The target is a DUF3630 family protein, or possibly one domain of it.

Target sequence: MKIINTDTPINASEYADFLRQKLLPLFKERRQVELTFNIVNTDDSIEIQNTDIYDGFLFRFEFKGNEIDVIKSEHYTDDVNVLTLEDILNNLYMEFPGRDNISLIEEGS

Starting minibinder sequence: SSEARAARRIRELRRAVRRYGLSEEGAEEVIEALGISPEEAREVYELIERLFGSEGLSSNLRIVKRALKRFIERNQ

In silico complex, binder last:
Amino acid sequence: MKIINTDTPINASEYADFLRQKLLPLFKERRQVELTFNIVNTDDSIEIQNTDIYDGFLFRFEFKGNEIDVIKSEHYTDDVNVLTLEDILNNLYMEFPGRDNISLIEEGS
Amino acid sequence: SSEARAARRIRELRRAVRRYGLSEEGAEEVIEALGISPEEAREVYELIERLFGSEGLSSNLRIVKRALKRFIERNQ
Repeated sequence: MKIINTDTPINASEYADFLRQKLLPLFKERRQVELTFNIVNTDDSIEIQNTDIYDGFLFRFEFKGNEIDVIKSEHYTDDVNVLTLEDILNNLYMEFPGRDNISLIEEGS
Repeated sequence: SSEARAARRIRELRRAVRRYGLSEEGAEEVIEALGISPEEAREVYELIERLFGSEGLSSNLRIVKRALKRFIERNQ
């Protein structure tokens, strides 16, 4: 789990669109498999999921003002697709528009 | 569709292996208990390869894949 601290709040819907535009094509490019994911945005949360083959979310983002909590699924920690998503996500934090807004990234637990 | 059913089987078998700490033999017993035919088992096996690749499988998914293969071979 990661905790992202920002100078100003990040809009969850805008971040979800960023993930759809960047994460999903990068996953397809890196993995070259017939698997894709849904980026589901509800209120101040985002979930990356594919409930056809995974129980629940793979990643959940909770937007709490100047803090974004990134929660990784406990069930699939060694799954090749989940590890690939995680690696891409870690790189995308530095590519998000307004990355100068990010003041600190912390590892949780 | 048969692909949607195969996808659900992947999820079911992975869940069982995770929850009960199943060995390859234990997972094969679950395959039998679920009434999965050798033909369906082959479809599930092939779908795992398409969605996860043939290498780098997690430990639990590797157990599922090996159990499916063993089941298929024993029922040829």

All structures and binding effects described here are computed predictions, not experimental measurements.

## Step 1: position 52

Mutating the binder's phenylalanine 52 to isoleucine makes the modelled interaction much weaker. Phe52, in helix 3, rests against the target's loop residues Ile53 and Tyr54, and its backbone hydrogen-bonds to the target's Arg31. The variant has no reliable predicted placement, suggesting that a branched side chain cannot replace the flat ring.

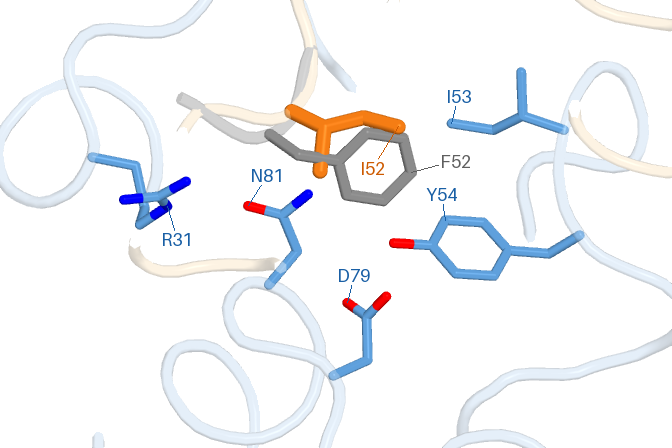
Phenylalanine 52 to isoleucine, overlaid on the earlier pose near the target's Arg31, Ile53 and Tyr54, with the old side chain gray, the new one orange and target residues blue. Dashes in these pictures mark polar contacts in a single prediction; the text follows the consensus of the predictions, so the two can differ.

## Step 2: position 52

With phenylalanine 52 to leucine, the modelled interaction again weakens sharply. Leucine is hydrophobic and branches farther from the backbone than isoleucine, yet the complex remains uncertain. Hydrophobicity alone appears insufficient beside the target's Ile53 and Tyr54.

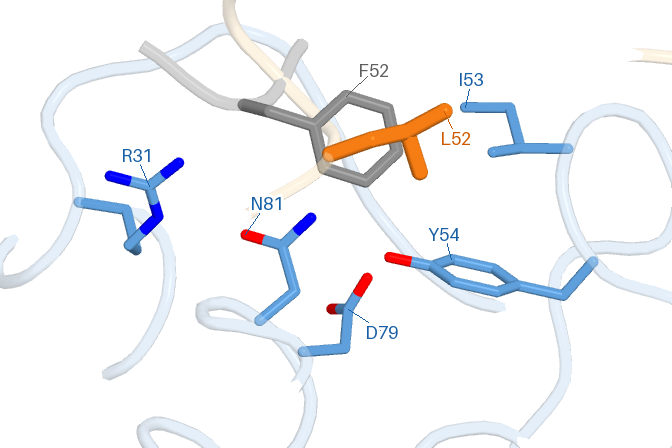
Phenylalanine 52 to leucine, near the target's Arg31, Ile53 and Tyr54.

## Step 3: position 52

Phenylalanine 52 to histidine also gives a far weaker modelled interaction. Histidine keeps a flat ring, but a smaller, more polar one, and no dependable binding arrangement emerges. The site probably needs both the size and the nonpolar face of phenylalanine.

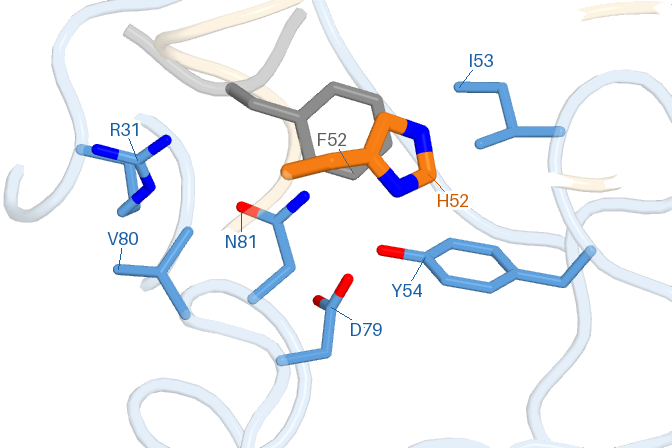
Phenylalanine 52 to histidine, near the target's Ile53, Tyr54 and Val80.

## Step 4: position 14

The modelled interaction becomes much weaker on mutating arginine 14 to leucine. From helix 1, Arg14 lies against the target's Tyr76 and forms a salt bridge with its Asp79. Shorter and uncharged, leucine holds neither contact, and the binder's Arg11 also stops packing against the target's Asp55. Reach and positive charge probably both matter.

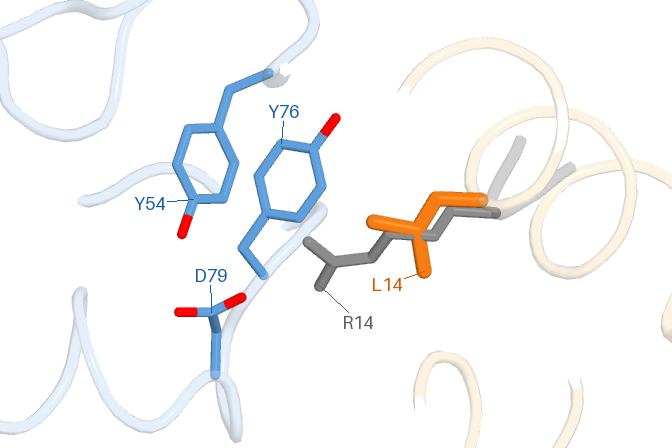
Arginine 14 to leucine, with the target's Tyr54, Tyr76 and Asp79.

## Step 5: position 71

Phenylalanine 71 to tyrosine strengthens the modelled interaction and becomes the best design so far. Neither side chain at this helix 4 position touches the target consistently, so any effect of the added hydroxyl is presumably indirect.

Elsewhere, the binder's Arg8 gains packing and a backbone hydrogen bond with the target's Asp52, and the binder's Ile10 meets the target's Ile53. The binder's Leu51 leaves Ile53, and its Phe52 loses the bond to Arg31. These shifts do not clearly explain the gain.

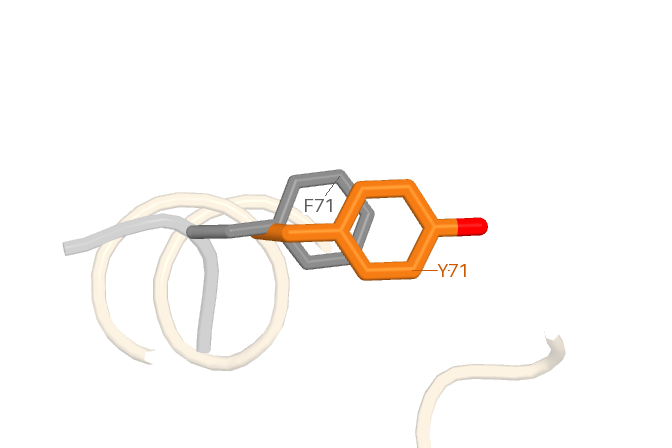
Phenylalanine 71 to tyrosine, with no target residue close enough to be drawn.

## Step 6: position 51

On the Tyr71 design, leucine 51 to asparagine greatly weakens the modelled interaction. The binder's Leu51, in helix 3, packs against the target's Leu35, while its backbone hydrogen-bonds to the target's Arg31 and Asn81. Asparagine leaves the binder without a convincing placement, plausibly because a polar amide is a poor partner for Leu35.

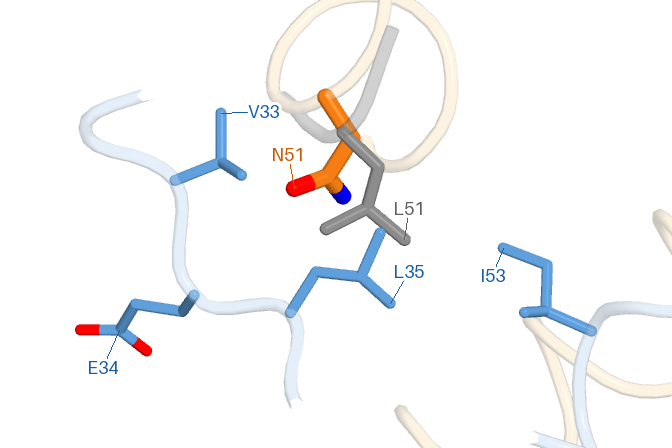
Leucine 51 to asparagine, overlaid on the earlier pose near the target's Val33, Leu35 and Ile53.

## Step 7: position 51

Leucine 51 to alanine leaves the modelled interaction about the same, and leucine stays. Alanine still reaches the target's Leu35 and keeps the backbone bond to Asn81, though not to Arg31. The binder's Arg50 gains a salt bridge, packing and a backbone bond with the target's Glu34, while its Phe52 loses contact with the target's Asp79. Nonpolar character seems more important here than bulk.

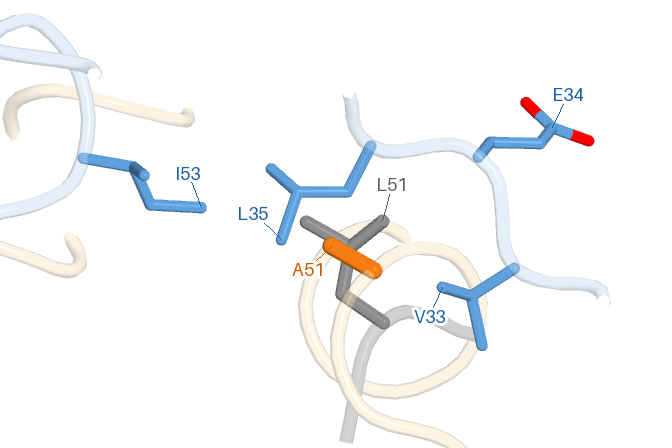
Leucine 51 to alanine, with the target's Glu34, Leu35 and Ile53.

## Step 8: position 52

A much weaker modelled interaction follows from phenylalanine 52 to valine. In the best design so far, the ring touches the target's Ile53, Tyr54 and Asp79. Valine is probably too small to span them and, like the earlier replacements, yields no trustworthy complex.

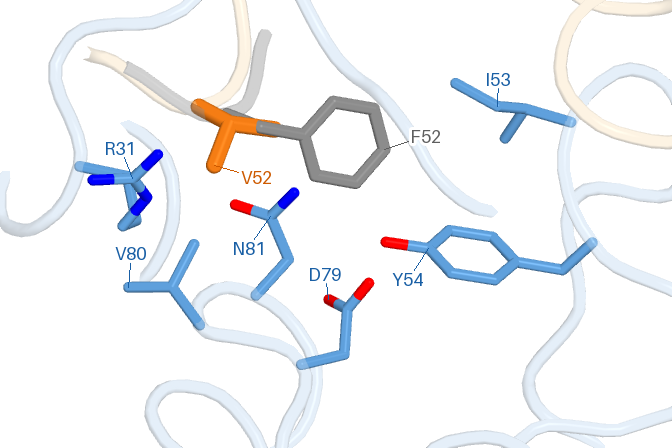
Phenylalanine 52 to valine, overlaid on the earlier pose near the target's Ile53, Tyr54 and Asp79.

## Step 9: position 7

Alanine 7 to arginine makes the modelled interaction stronger, and joins Tyr71 in the best design so far. Ala7, in helix 1, packed against the target's Asp52; arginine instead hydrogen-bonds to the backbone of the target's Glu34. The binder's Leu51 also gains contact with Glu34, while its Arg8 lets go of Asp52. The likely benefit is a long hydrogen-bond donor reaching a loop that alanine cannot, with a charge suited to the acidic surroundings.

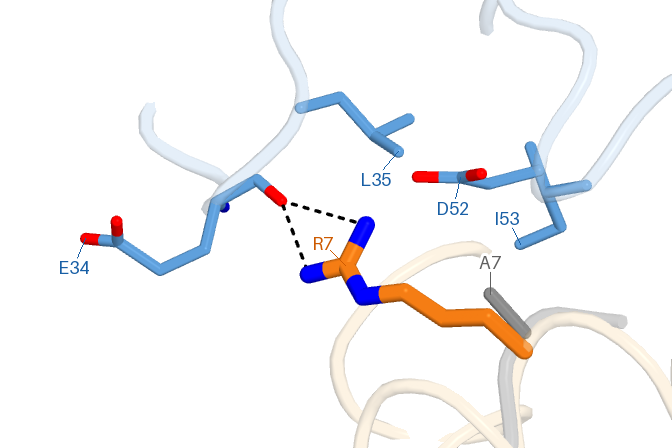
Alanine 7 to arginine, with the target's Glu34, Leu35, Asp52 and Ile53.

## Step 10: position 14

Repeated with Arg7 and Tyr71 in place, arginine 14 to leucine still makes the modelled interaction far weaker. The contacts with the target's Tyr76 and Asp79 vanish again. The binder's Arg7 picks up the target's Ile53, but its Ile10 and Phe52 both lose that residue, and its Arg11 stops packing against Asp55. Arg14 may therefore help seat its neighbours too.

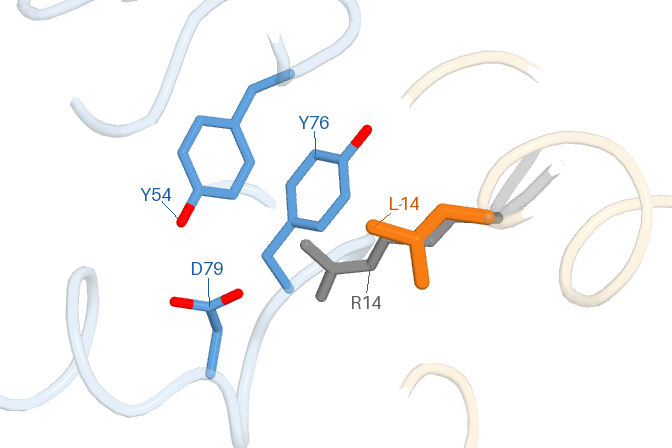
Arginine 14 to leucine, beside the target's Tyr54, Tyr76 and Asp79.

## Step 11: position 51

The modelled interaction weakens with leucine 51 to tyrosine. Tyrosine keeps both backbone bonds and the contact with the target's Leu35, but trades Glu34 for Ile53. The binder's Arg7 gives up its bond to Glu34 for a salt bridge with the target's Asp52 and packing on Ile53. The binder's Ile10 loses Ile53, and its Arg11 gains Asp52. The bulky ring may be pushing helix 1 into a less favorable arrangement.

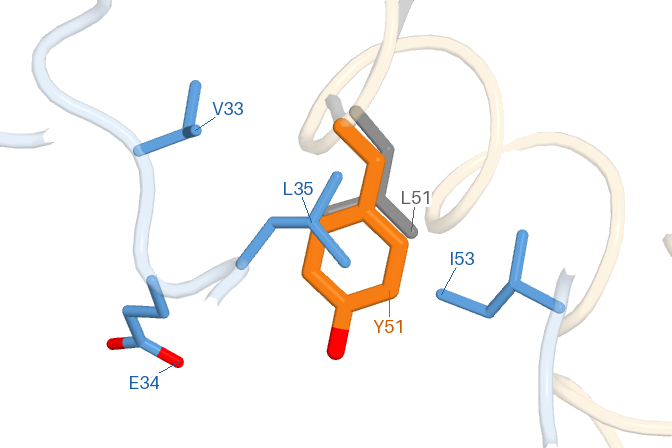
Leucine 51 to tyrosine, with the target's Glu34, Leu35 and Ile53.

## Step 12: position 59

Serine 59 to alanine makes no real difference to the modelled interaction and is not kept. This helix 4 residue hydrogen-bonds to the target's Asp78 through its own backbone, which alanine does too. The serine hydroxyl appears dispensable.

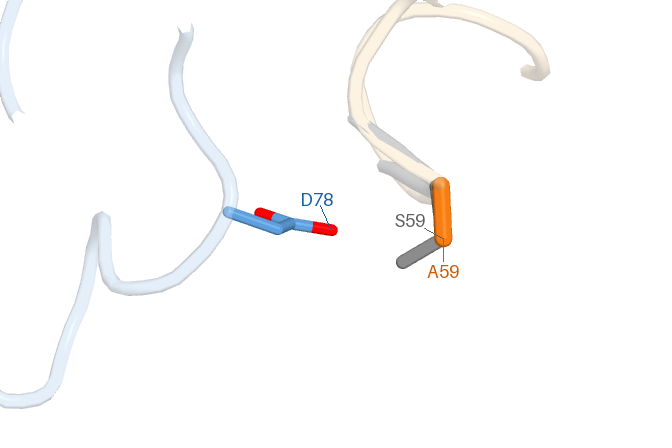
Serine 59 to alanine, with the target's Asp78.

## Step 13: position 51

After leucine 51 to isoleucine, the modelled interaction is essentially unchanged, so leucine remains. Similar in size and equally nonpolar, isoleucine preserves both backbone bonds and the packing against the target's Glu34 and Leu35. New contacts from the binder's Arg7 to the target's Ile53, and from Arg8 to the target's Asp52, bring no evident advantage.

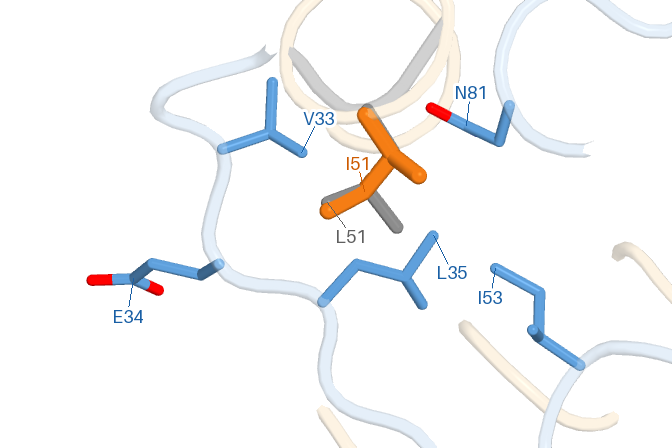
Leucine 51 to isoleucine, with the target's Glu34, Leu35 and Asn81.

## Step 14: position 10

The modelled interaction holds steady with isoleucine 10 to valine, and the mutation is not carried forward. Although one carbon smaller, valine still reaches from helix 1 to the target's Ile53, which the binder's Arg7 now touches too. Either branched side chain seems sufficient.

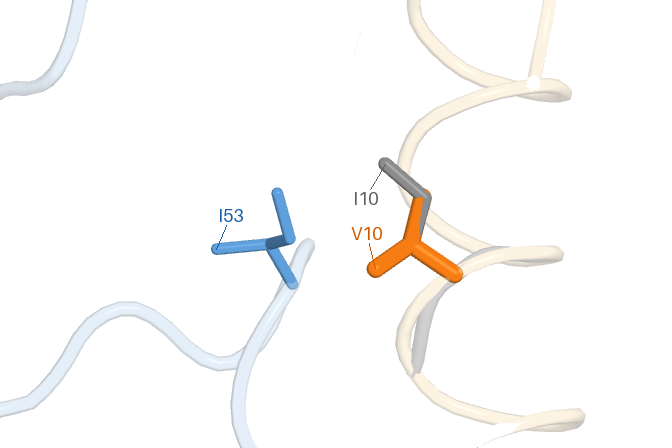
Isoleucine 10 to valine, with the target's Ile53.

## Step 15: position 11

Arginine 11 to histidine results in a weaker modelled interaction. From helix 1, Arg11 lies along the target's Thr51, Ile53, Tyr54 and Asp55 and hydrogen-bonds to the Thr51 backbone. Histidine swaps Thr51 for the target's Asp52 and forms hydrogen bonds to Asp55 and the Ile53 backbone.

In helix 3, meanwhile, the binder's Leu51 loses Glu34 and its Phe52 loses Tyr54. The new bonds apparently cannot make up for these losses and for a shorter, mostly neutral side chain on an acidic loop.

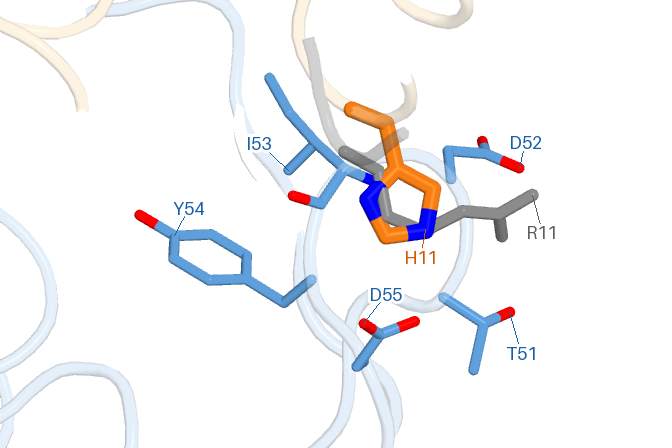
Arginine 11 to histidine, with the target's Thr51, Asp52, Ile53, Tyr54 and Asp55.

## Step 16: position 51

With leucine 51 to glutamate, the modelled interaction is far weaker. The binder has no well-defined position on the target. A carboxylate would sit beside the target's hydrophobic Leu35 and negative Glu34, so the polarity problem suggested by asparagine may be joined by charge repulsion.

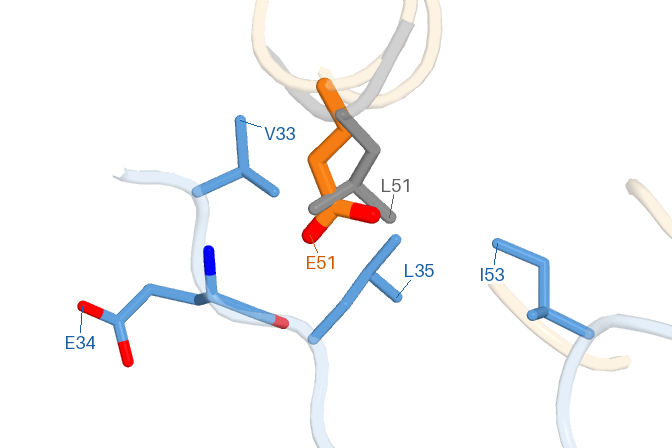
Leucine 51 to glutamate, overlaid on the earlier pose near the target's Val33, Glu34 and Leu35.

## Step 17: position 18

Arginine 18 to glutamine weakens the modelled interaction. Arg18, in helix 1, forms a salt bridge with the target's Asp55 and leans on its His75. Glutamine keeps the His75 contact and adds a hydrogen bond to it, while the binder's Arg11 gains contact with the target's Asp52. The lost salt bridge probably outweighs both additions.

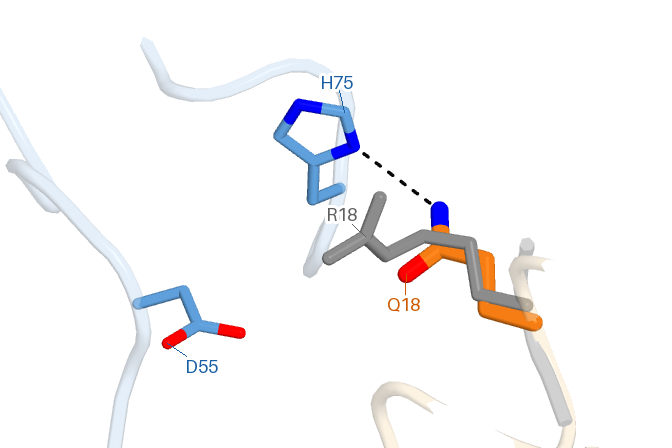
Arginine 18 to glutamine, with the target's Asp55 and His75.

## The resulting design

The best design overall combines phenylalanine 71 to tyrosine with alanine 7 to arginine. Its modelled interaction is much stronger than that of the starting design, and its interface is predicted with confidence.

Final sequence: SSEARARRRIRELRRAVRRYGLSEEGAEEVIEALGISPEEAREVYELIERLFGSEGLSSNLRIVKRALKRYIERNQ

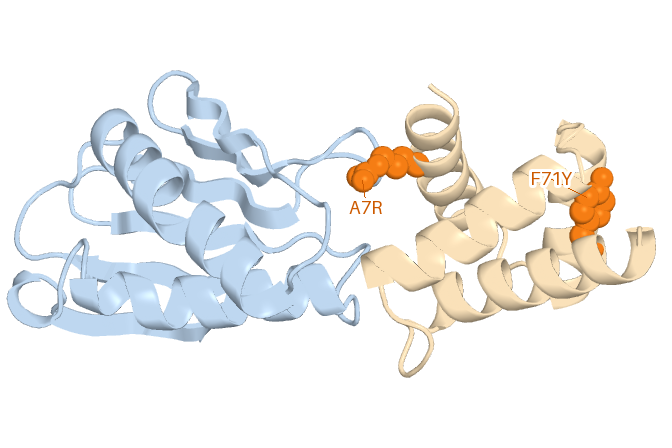
The whole final complex, with the target pale blue, the binder pale orange and the side chains that differ from the start as orange spheres.

## What this target wants

The predictions favor long, positive side chains on helix 1, facing the target's acidic loops. The binder's Arg14 pairs with Asp79, its Arg15 and Arg18 pair with Asp55, and its Arg7 and Arg11 reach the backbones of Glu34 and Thr51. The shorter, less charged replacements tried at 11, 14 and 18 all weaken predicted binding, most severely at 14. Position 15 is untested.

On helix 3, the predictions favor phenylalanine at binder position 52, against the target's Ile53 and Tyr54, over smaller aliphatic residues or histidine. Binder position 51 suits a small or medium nonpolar side chain against the target's Leu35. Asparagine and glutamate are the residues most to avoid there, with bulky tyrosine a lesser liability.

Binder position 10 accepts isoleucine or valine, and position 59, which contacts the target through its backbone, accepts serine or alanine. Away from the interface, the predictions prefer tyrosine to phenylalanine at 71, for reasons the contacts leave open.